The starting design was a 94-residue minibinder directed at the endoribonuclease YbeY from Tissierellia bacterium.

Target sequence: MDILIDSDRKIDALHLSLVCDAVRSVLEIEGLTGEGEVSILFVDDEEIQRLNDEYRGINEVTDVLSFPQFETIEDIRSQVYSVLGDVVINLDRCKEQASLFGHSLQREIAYLTIHSMYHLLGYDHMDPVEKTQMRQKEEKAFALIKGAE

Starting binder sequence: EVREIDDDPEFVEFLKNADPRTFSLAFRLLRRFYRFLKNARGNATPEELRKAQIEVLKELGLGGYAEKQDAERLQRVVDAISEILKDHYKNVKW

Co-folded model of the target and the binder:
Amino acid sequence: MDILIDSDRKIDALHLSLVCDAVRSVLEIEGLTGEGEVSILFVDDEEIQRLNDEYRGINEVTDVLSFPQFETIEDIRSQVYSVLGDVVINLDRCKEQASLFGHSLQREIAYLTIHSMYHLLGYDHMDPVEKTQMRQKEEKAFALIKGAE
Amino acid sequence: EVREIDDDPEFVEFLKNADPRTFSLAFRLLRRFYRFLKNARGNATPEELRKAQIEVLKELGLGGYAEKQDAERLQRVVDAISEILKDHYKNVKW
């Protein structure tokens, strides 16, 4: 799996490594061993608000947006080469959450990466059952990452 | 009168061959292009704008086509791709 990472602002090498570990953790838990790519973009409040408005019609800041190419994980498993889609992470929100709740920026980045990866794989949290299942998957994936605190 | 973008043979061929990688690449290239416009704050010269438009289209495999078009035509092509992306990404999640 090719992990394409870009950022509108400087992001240090440890955070880049953490994003890669988060992506690979999700792929491992879901048994996705095929070749493919995924794109991870770090942006600010203004850029994610613009994208939220453009693609969802919601002119609001959010913490993350996921742009899936597939509706279900079964559609992904049928591919020889899987382009999973694009993830946009609001780095301003990650920094705010880390400061506000007294936990690491690494934890916020890892969590949003994992959360968004499950959206790319066709999982959602529209009802309480889906929400619980997705959260359990996220917790398992997070437990595999060293240094995420 | 200028042919509509949807009828342009090279653009039609591009759309016929578009796949998930094409859409992800276009998404990333258009985001980079719109950042260029924002950073220029309306001060990009016509030559700078045309160069940026050609770079987007070149990376999508439309370079030869793009170099034959004026900036106004190029912007219409870029805008058409942007609309196609919005139709493609109708299930954005958060």

All structures and binding changes described here came from a computer model's assessment of each variant's interface, not from experiments.

The binder's helix 2 lay across the target's strands. Its F27 sat among target L41, L51, Y55, F67, D86 and V88, while R21, R28, R31, R35 and K38 paired with acidic target residues. Helix 5 rested against target E54 and Y55, and the binder's tail ran past target S66 to H115, H119 and H125.

## Design 1: S24F and K93R

Changing S24F in helix 2 together with K93R in the tail was predicted to be deleterious. Binder S24 had hydrogen-bonded to target D86. The phenylalanine spread across target residues including L4, E37, S39 and V83 but could not make that bond, and binder R28 also lost its salt bridge to D86. R93 kept the lysine's contacts, so the likelier cost was placing a bulky ring against an acid deprived of partners.

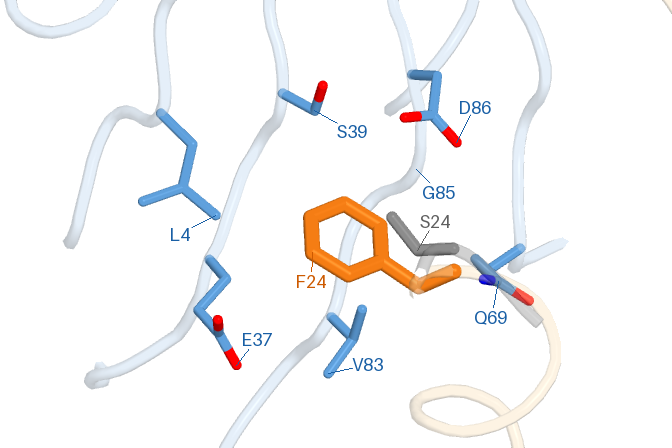
S24F near target E37, S39 and D86, with the old side chain gray, the new one orange and target residues blue. The close-ups each come from a single predicted structure, whose polar contacts are dashed; the text follows the consensus of the predictions, so the two can differ.

## Design 2: I5V

I5V, in a loop near the binder's N-terminus, was predicted to be neutral. Neither side chain made steady contact with the target, so removing a methyl group had little to disturb. The starting design remained the current lead.

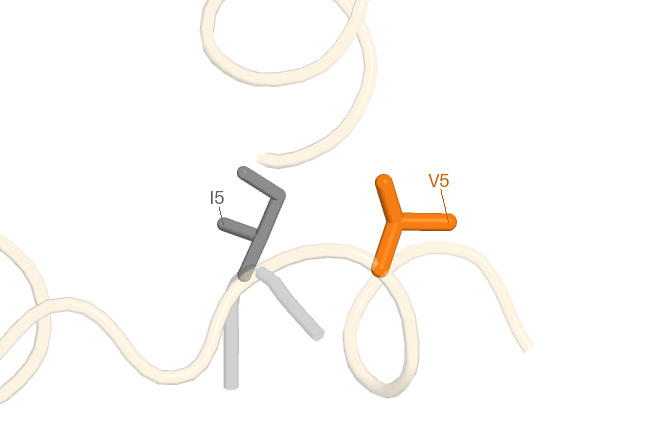
I5V, with the old binder laid onto the new pose and no target residue close enough to draw.

## Design 3: R31K

The helix 2 change R31K was computed to make no appreciable difference. Arginine had formed salt bridges with target D8 and E47. Lysine paired with D6 and D8 and lay against L41 and V43, apparently trading one set of contacts for a comparable one.

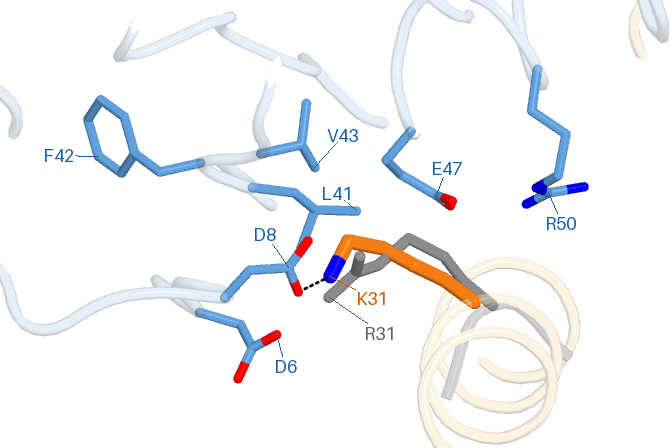
R31K among target D6, D8, L41, V43 and E47.

## Design 4: R21S and L85A

R21S in helix 2, combined with L85A in helix 5, was computed to be unfavorable. Serine gave up the salt bridge to target E37 and only grazed V83, while alanine kept little of the leucine's contact with target Y55. Both changes shortened an interface side chain, and either could have caused the decline.

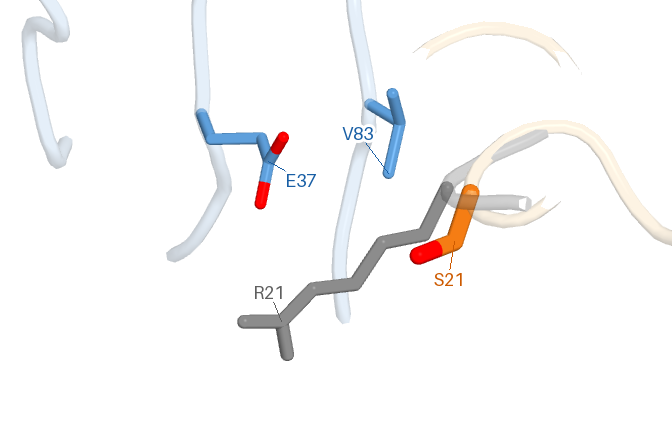
R21S beside target E37 and V83.

## Design 5: R28L

On its own, R28L in helix 2 was predicted to be deleterious. The arginine's salt bridge to target D86 gave way to leucine resting against target D6. Binder R32 picked up a salt bridge to D6, yet the design still fell behind, suggesting that a purely hydrophobic side chain was a poor match for these acidic surroundings.

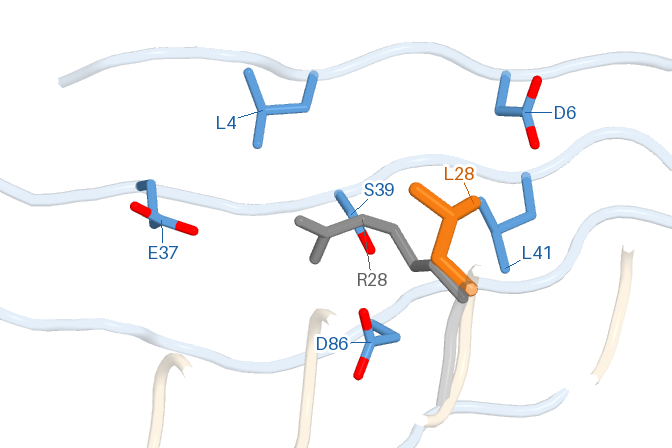
R28L near target D6, E37, L41 and D86.

## Design 6: R35P and K86R

The prediction for R35P in helix 2 with K86R in helix 5 was neutral. Proline lost the salt bridge to target D8, and binder K38 lost its own to E46. Meanwhile, R86 stayed against target E54 and Y55 and added a salt bridge to E54. Gains and losses may have offset each other, although proline usually strains a helix.

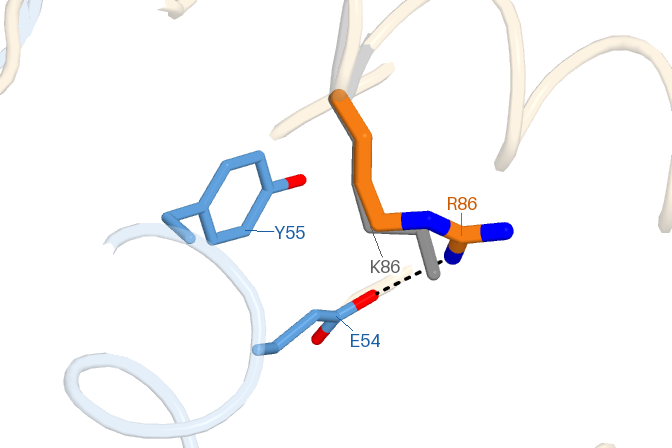
K86R against target E54 and Y55.

## Design 7: L85F

Enlarging a helix 5 side chain through L85F was predicted to be neutral. Leucine had leaned on target Y55, whereas phenylalanine found no steady partner. Elsewhere, some contacts with target Q69 disappeared and binder R32 paired with D6. The leucine's contact seemed dispensable here, which hinted that R21S had been the costlier part of design 4.

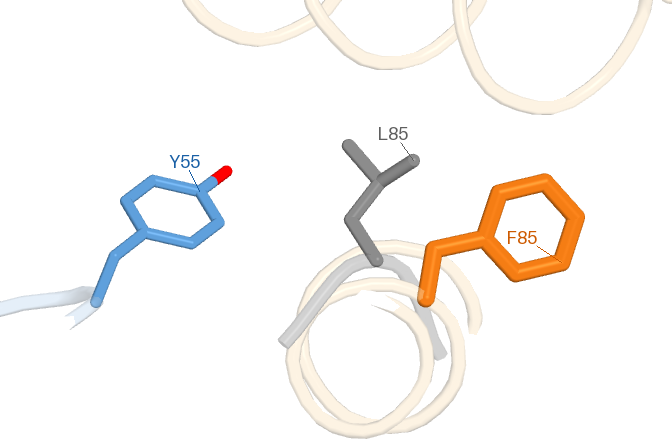
L85F next to target Y55.

## Design 8: R35K

With R35K in helix 2, computed binding was essentially unchanged. Lysine reproduced both the packing and the salt bridge that arginine had made with target D8, as expected of another long, positive side chain. The starting design was still the current lead.

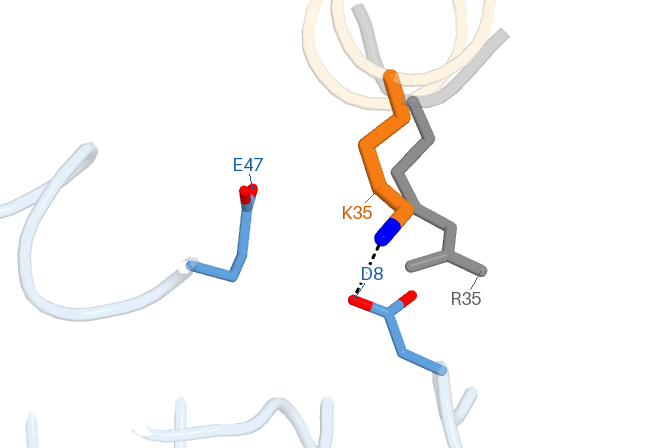
R35K near target D8 and E47.

## Design 9: F27M and N91Q

Together, F27M in helix 2 and N91Q in the tail were predicted to be strongly deleterious. Methionine retained contact with target F67 and D86 but lost the phenylalanine's contacts with L41, L51, Y55 and V88. Binder residue 91 only brushed target S66 and P68 in either form. The likely explanation was that a slender, flexible chain could not fill a largely hydrophobic pocket as the broad ring had.

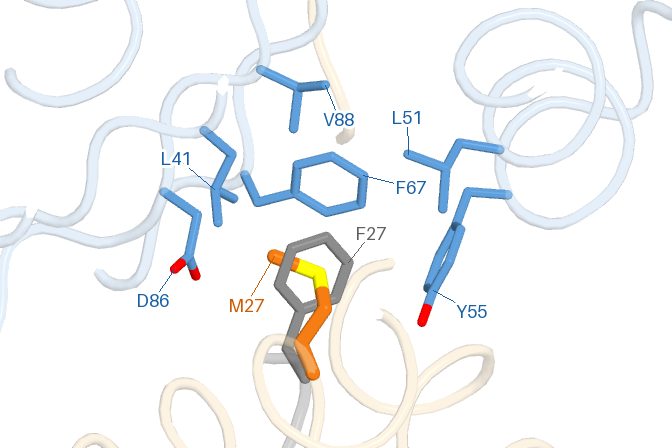
F27M among target L41, L51, Y55, F67, D86 and V88.

## Design 10: S82E and W94I

S82E in helix 5, with W94I at the C-terminus, was predicted to be beneficial, and this design became the current lead. Serine had hydrogen-bonded to target E54, whereas the longer glutamate bonded to Y55 and lay against it. Isoleucine kept the tryptophan's contact with target R56 and added T62, while the backbone bonds to H115, H119 and H125 persisted.

Helix 2 also exchanged partners. Binder R32 and R35 paired with target D6, R28 left D86, and R31 and R35 lost their salt bridges to D8. Closer fit at either changed position could have helped, but neither was tested alone.

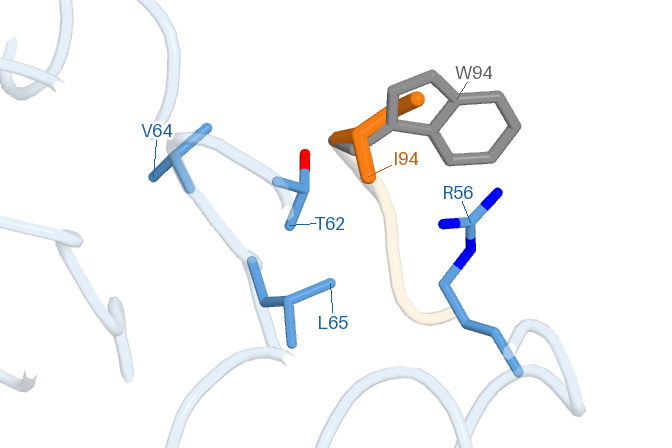
W94I near target R56, T62, V64 and L65.

## Design 11: R28K and R32L

Made in the new lead, the helix 2 changes R28K and R32L were computed to be unfavorable. R28, now paired with target E37, lost that salt bridge as lysine and lay against S39 and L41. Leucine 32 could not keep the salt bridge to target D6, and binder R35 lost its link to E47. Weaker charge pairing along the helix was a plausible cause.

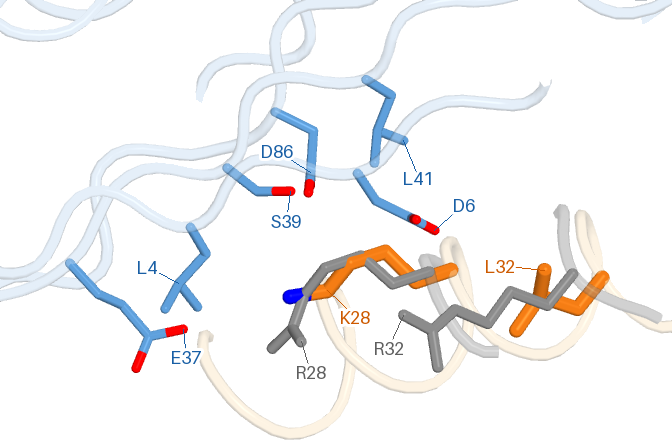
R28K and R32L near target D6, E37, S39 and L41.

## Design 12: R28Q

R28Q was predicted to be neutral relative to the current lead. Glutamine stayed against target S39 without the salt bridge to E37, so that bridge appeared dispensable by itself. A polar amide may have suited this spot better than leucine had, though leucine was tested in the starting design.

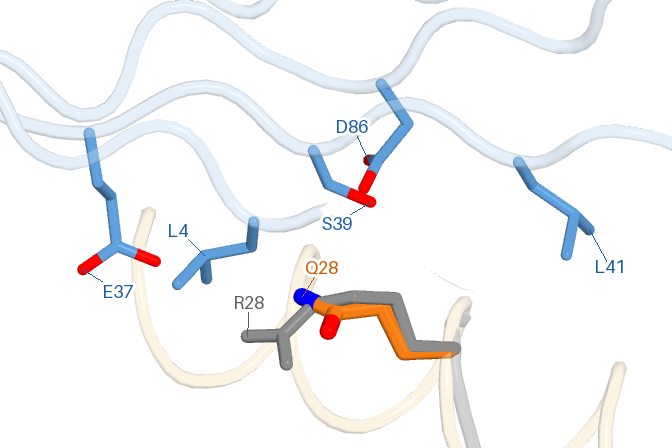
R28Q near target E37, S39 and L41.

## Design 13: E82V and K86R

Two changes in helix 5, E82V and K86R, gave a deleterious prediction. Valine lost the glutamate's hydrogen bond and packing with target Y55 and scarcely reached E54. Arginine retained the salt bridge to E54 that K86 made in this lead. That pointed toward position 82, although contacts along helix 2 shifted too.

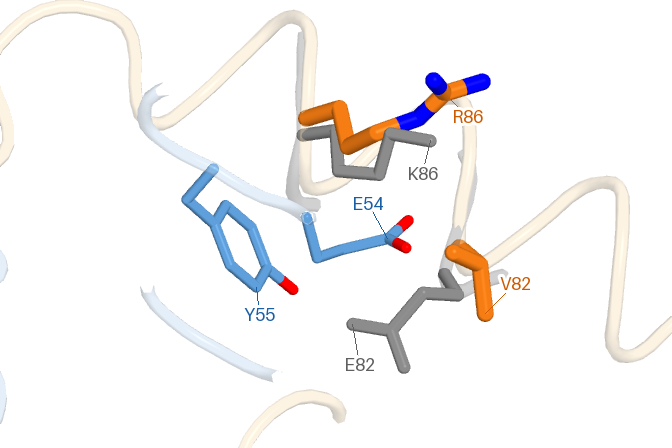
E82V and K86R beside target E54 and Y55.

## Design 14: R35V and L85F

Combining R35V in helix 2 with L85F in helix 5 was computed to be strongly unfavorable. In this lead, R35 formed salt bridges with target D6 and E47 and hydrogen-bonded to the S7 backbone; valine merely grazed D8. F85 hardly reached target Y55, and binder E82 lost its hold on that tyrosine.

Both L85F and a design containing R35P had been tolerated in the starting background. R35 may have become more important as it gained partners, or F85 may have disturbed the newly introduced E82. The pair did not distinguish these possibilities.

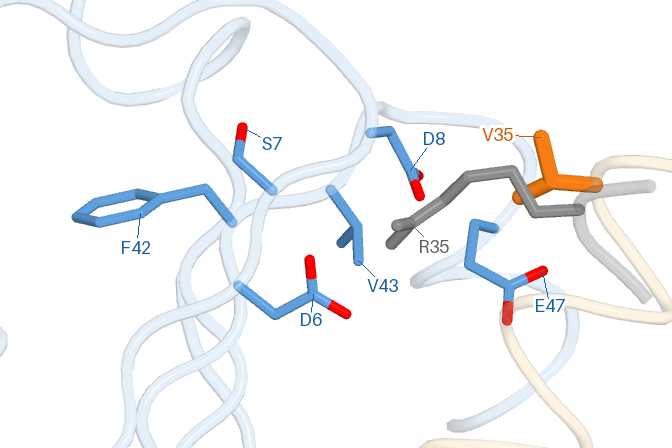
R35V near target D6, S7, D8 and E47.

## Design 15: R32A

Trimming a helix 2 side chain with R32A was predicted to be neutral. The salt bridge to target D6 vanished, and alanine made no steady contact. Thus positions 28 and 32 each tolerated losing a salt bridge separately. Design 11 might have suffered from losing both at once, or from the particular replacements.

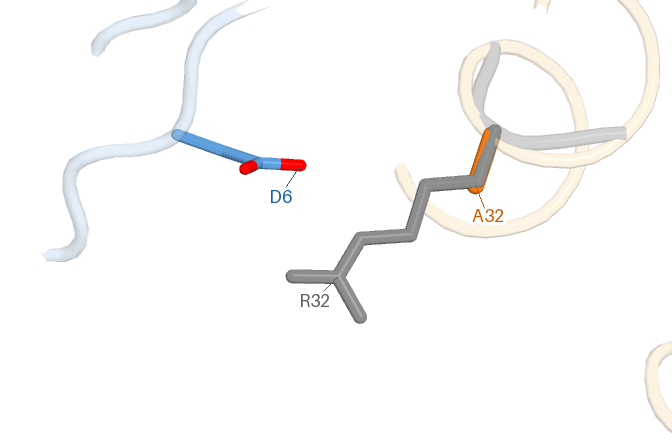
R32A beside target D6.

## Design 16: R31V

R31V in helix 2 was computed to be favorable, making this design the current lead. In the preceding lead, R31 lay against target L41 and L51 without a salt bridge. Valine kept those hydrophobic contacts, probably benefiting from no longer holding an unpaired charge beside them. This also fit the neutral prediction for lysine, which had kept the charge and found acidic partners. Nearby, binder R35 traded its hydrogen bond to the target S7 backbone for one to F42, and K38 paired with E47.

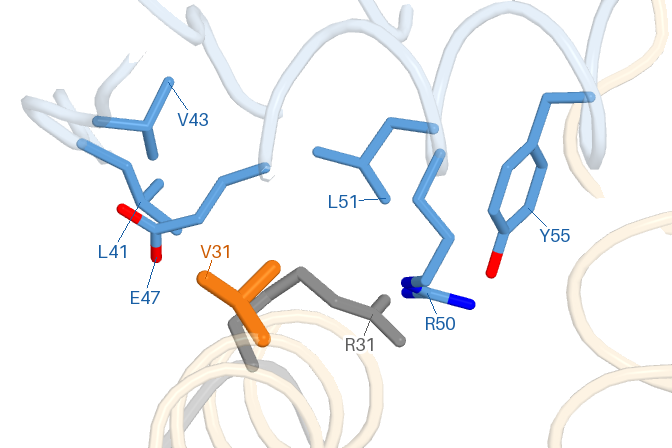
R31V near target L41, V43, E47 and L51.

## Design 17: Y34F

Removing a hydroxyl from helix 2 through Y34F had no clear predicted effect. Both rings rested against target R50, suggesting that this contact did not need the hydroxyl.

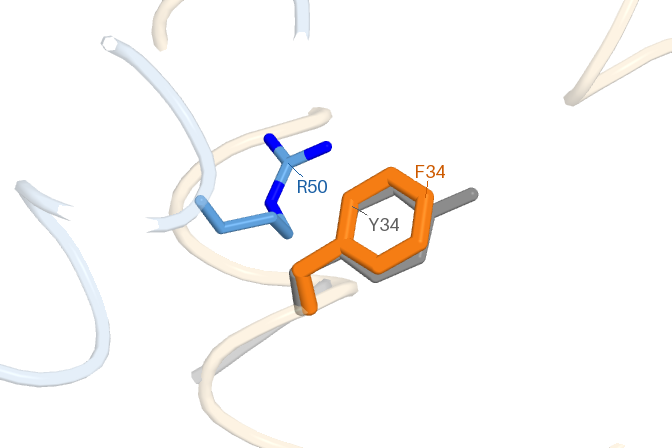
Y34F against target R50.

## Design 18: N39E and L85I

N39E in helix 2 and L85I in helix 5 were together predicted to be neutral. The asparagine had only skimmed target D8, and glutamate made no steady contact. Isoleucine preserved the leucine's packing on target Y55, so little changed at either position.

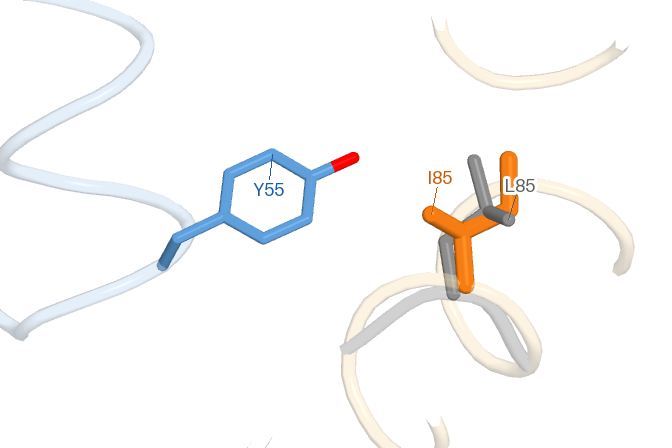
L85I against target Y55.

## What the predictions favored

The best design overall was design 16, which carried R31V, S82E and W94I. It was predicted to bind far better than the start, with a confidently modelled interface.

Final binder sequence: EVREIDDDPEFVEFLKNADPRTFSLAFRLLVRFYRFLKNARGNATPEELRKAQIEVLKELGLGGYAEKQDAERLQRVVDAIEEILKDHYKNVKI

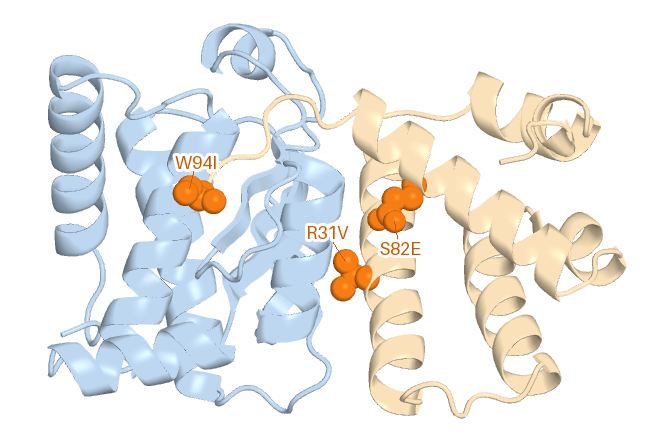
The final complex, with the target pale blue, the binder pale orange and side chains differing from the start shown as orange spheres.

The predictions favored a hydrophobic center, with binder F27 filling the pocket around target L41, L51, Y55 and F67, and a small nonpolar V31 beside it. Around that center, they favored long, positive side chains facing the target's acids, notably R21 near E37 and R35 near D6 and E47, and a small hydrogen-bonding S24 near D86. On the other flank, the preferred combination placed binder E82 against target Y55 and I94 against T62. Binder K86 or its arginine replacement paired with E54, while Y89, V92 and the tail's backbone bonds supplied further contacts that were not separately tested.

Binder positions 5, 32, 34, 39 and 85 tolerated at least some changes. The predictions argued against leucine at 28 and, with less certainty because these changes came in pairs, against replacing the ring at 27, adding bulk at 24, shortening 21, 35 or 82, or removing the salt bridges at 28 and 32 together.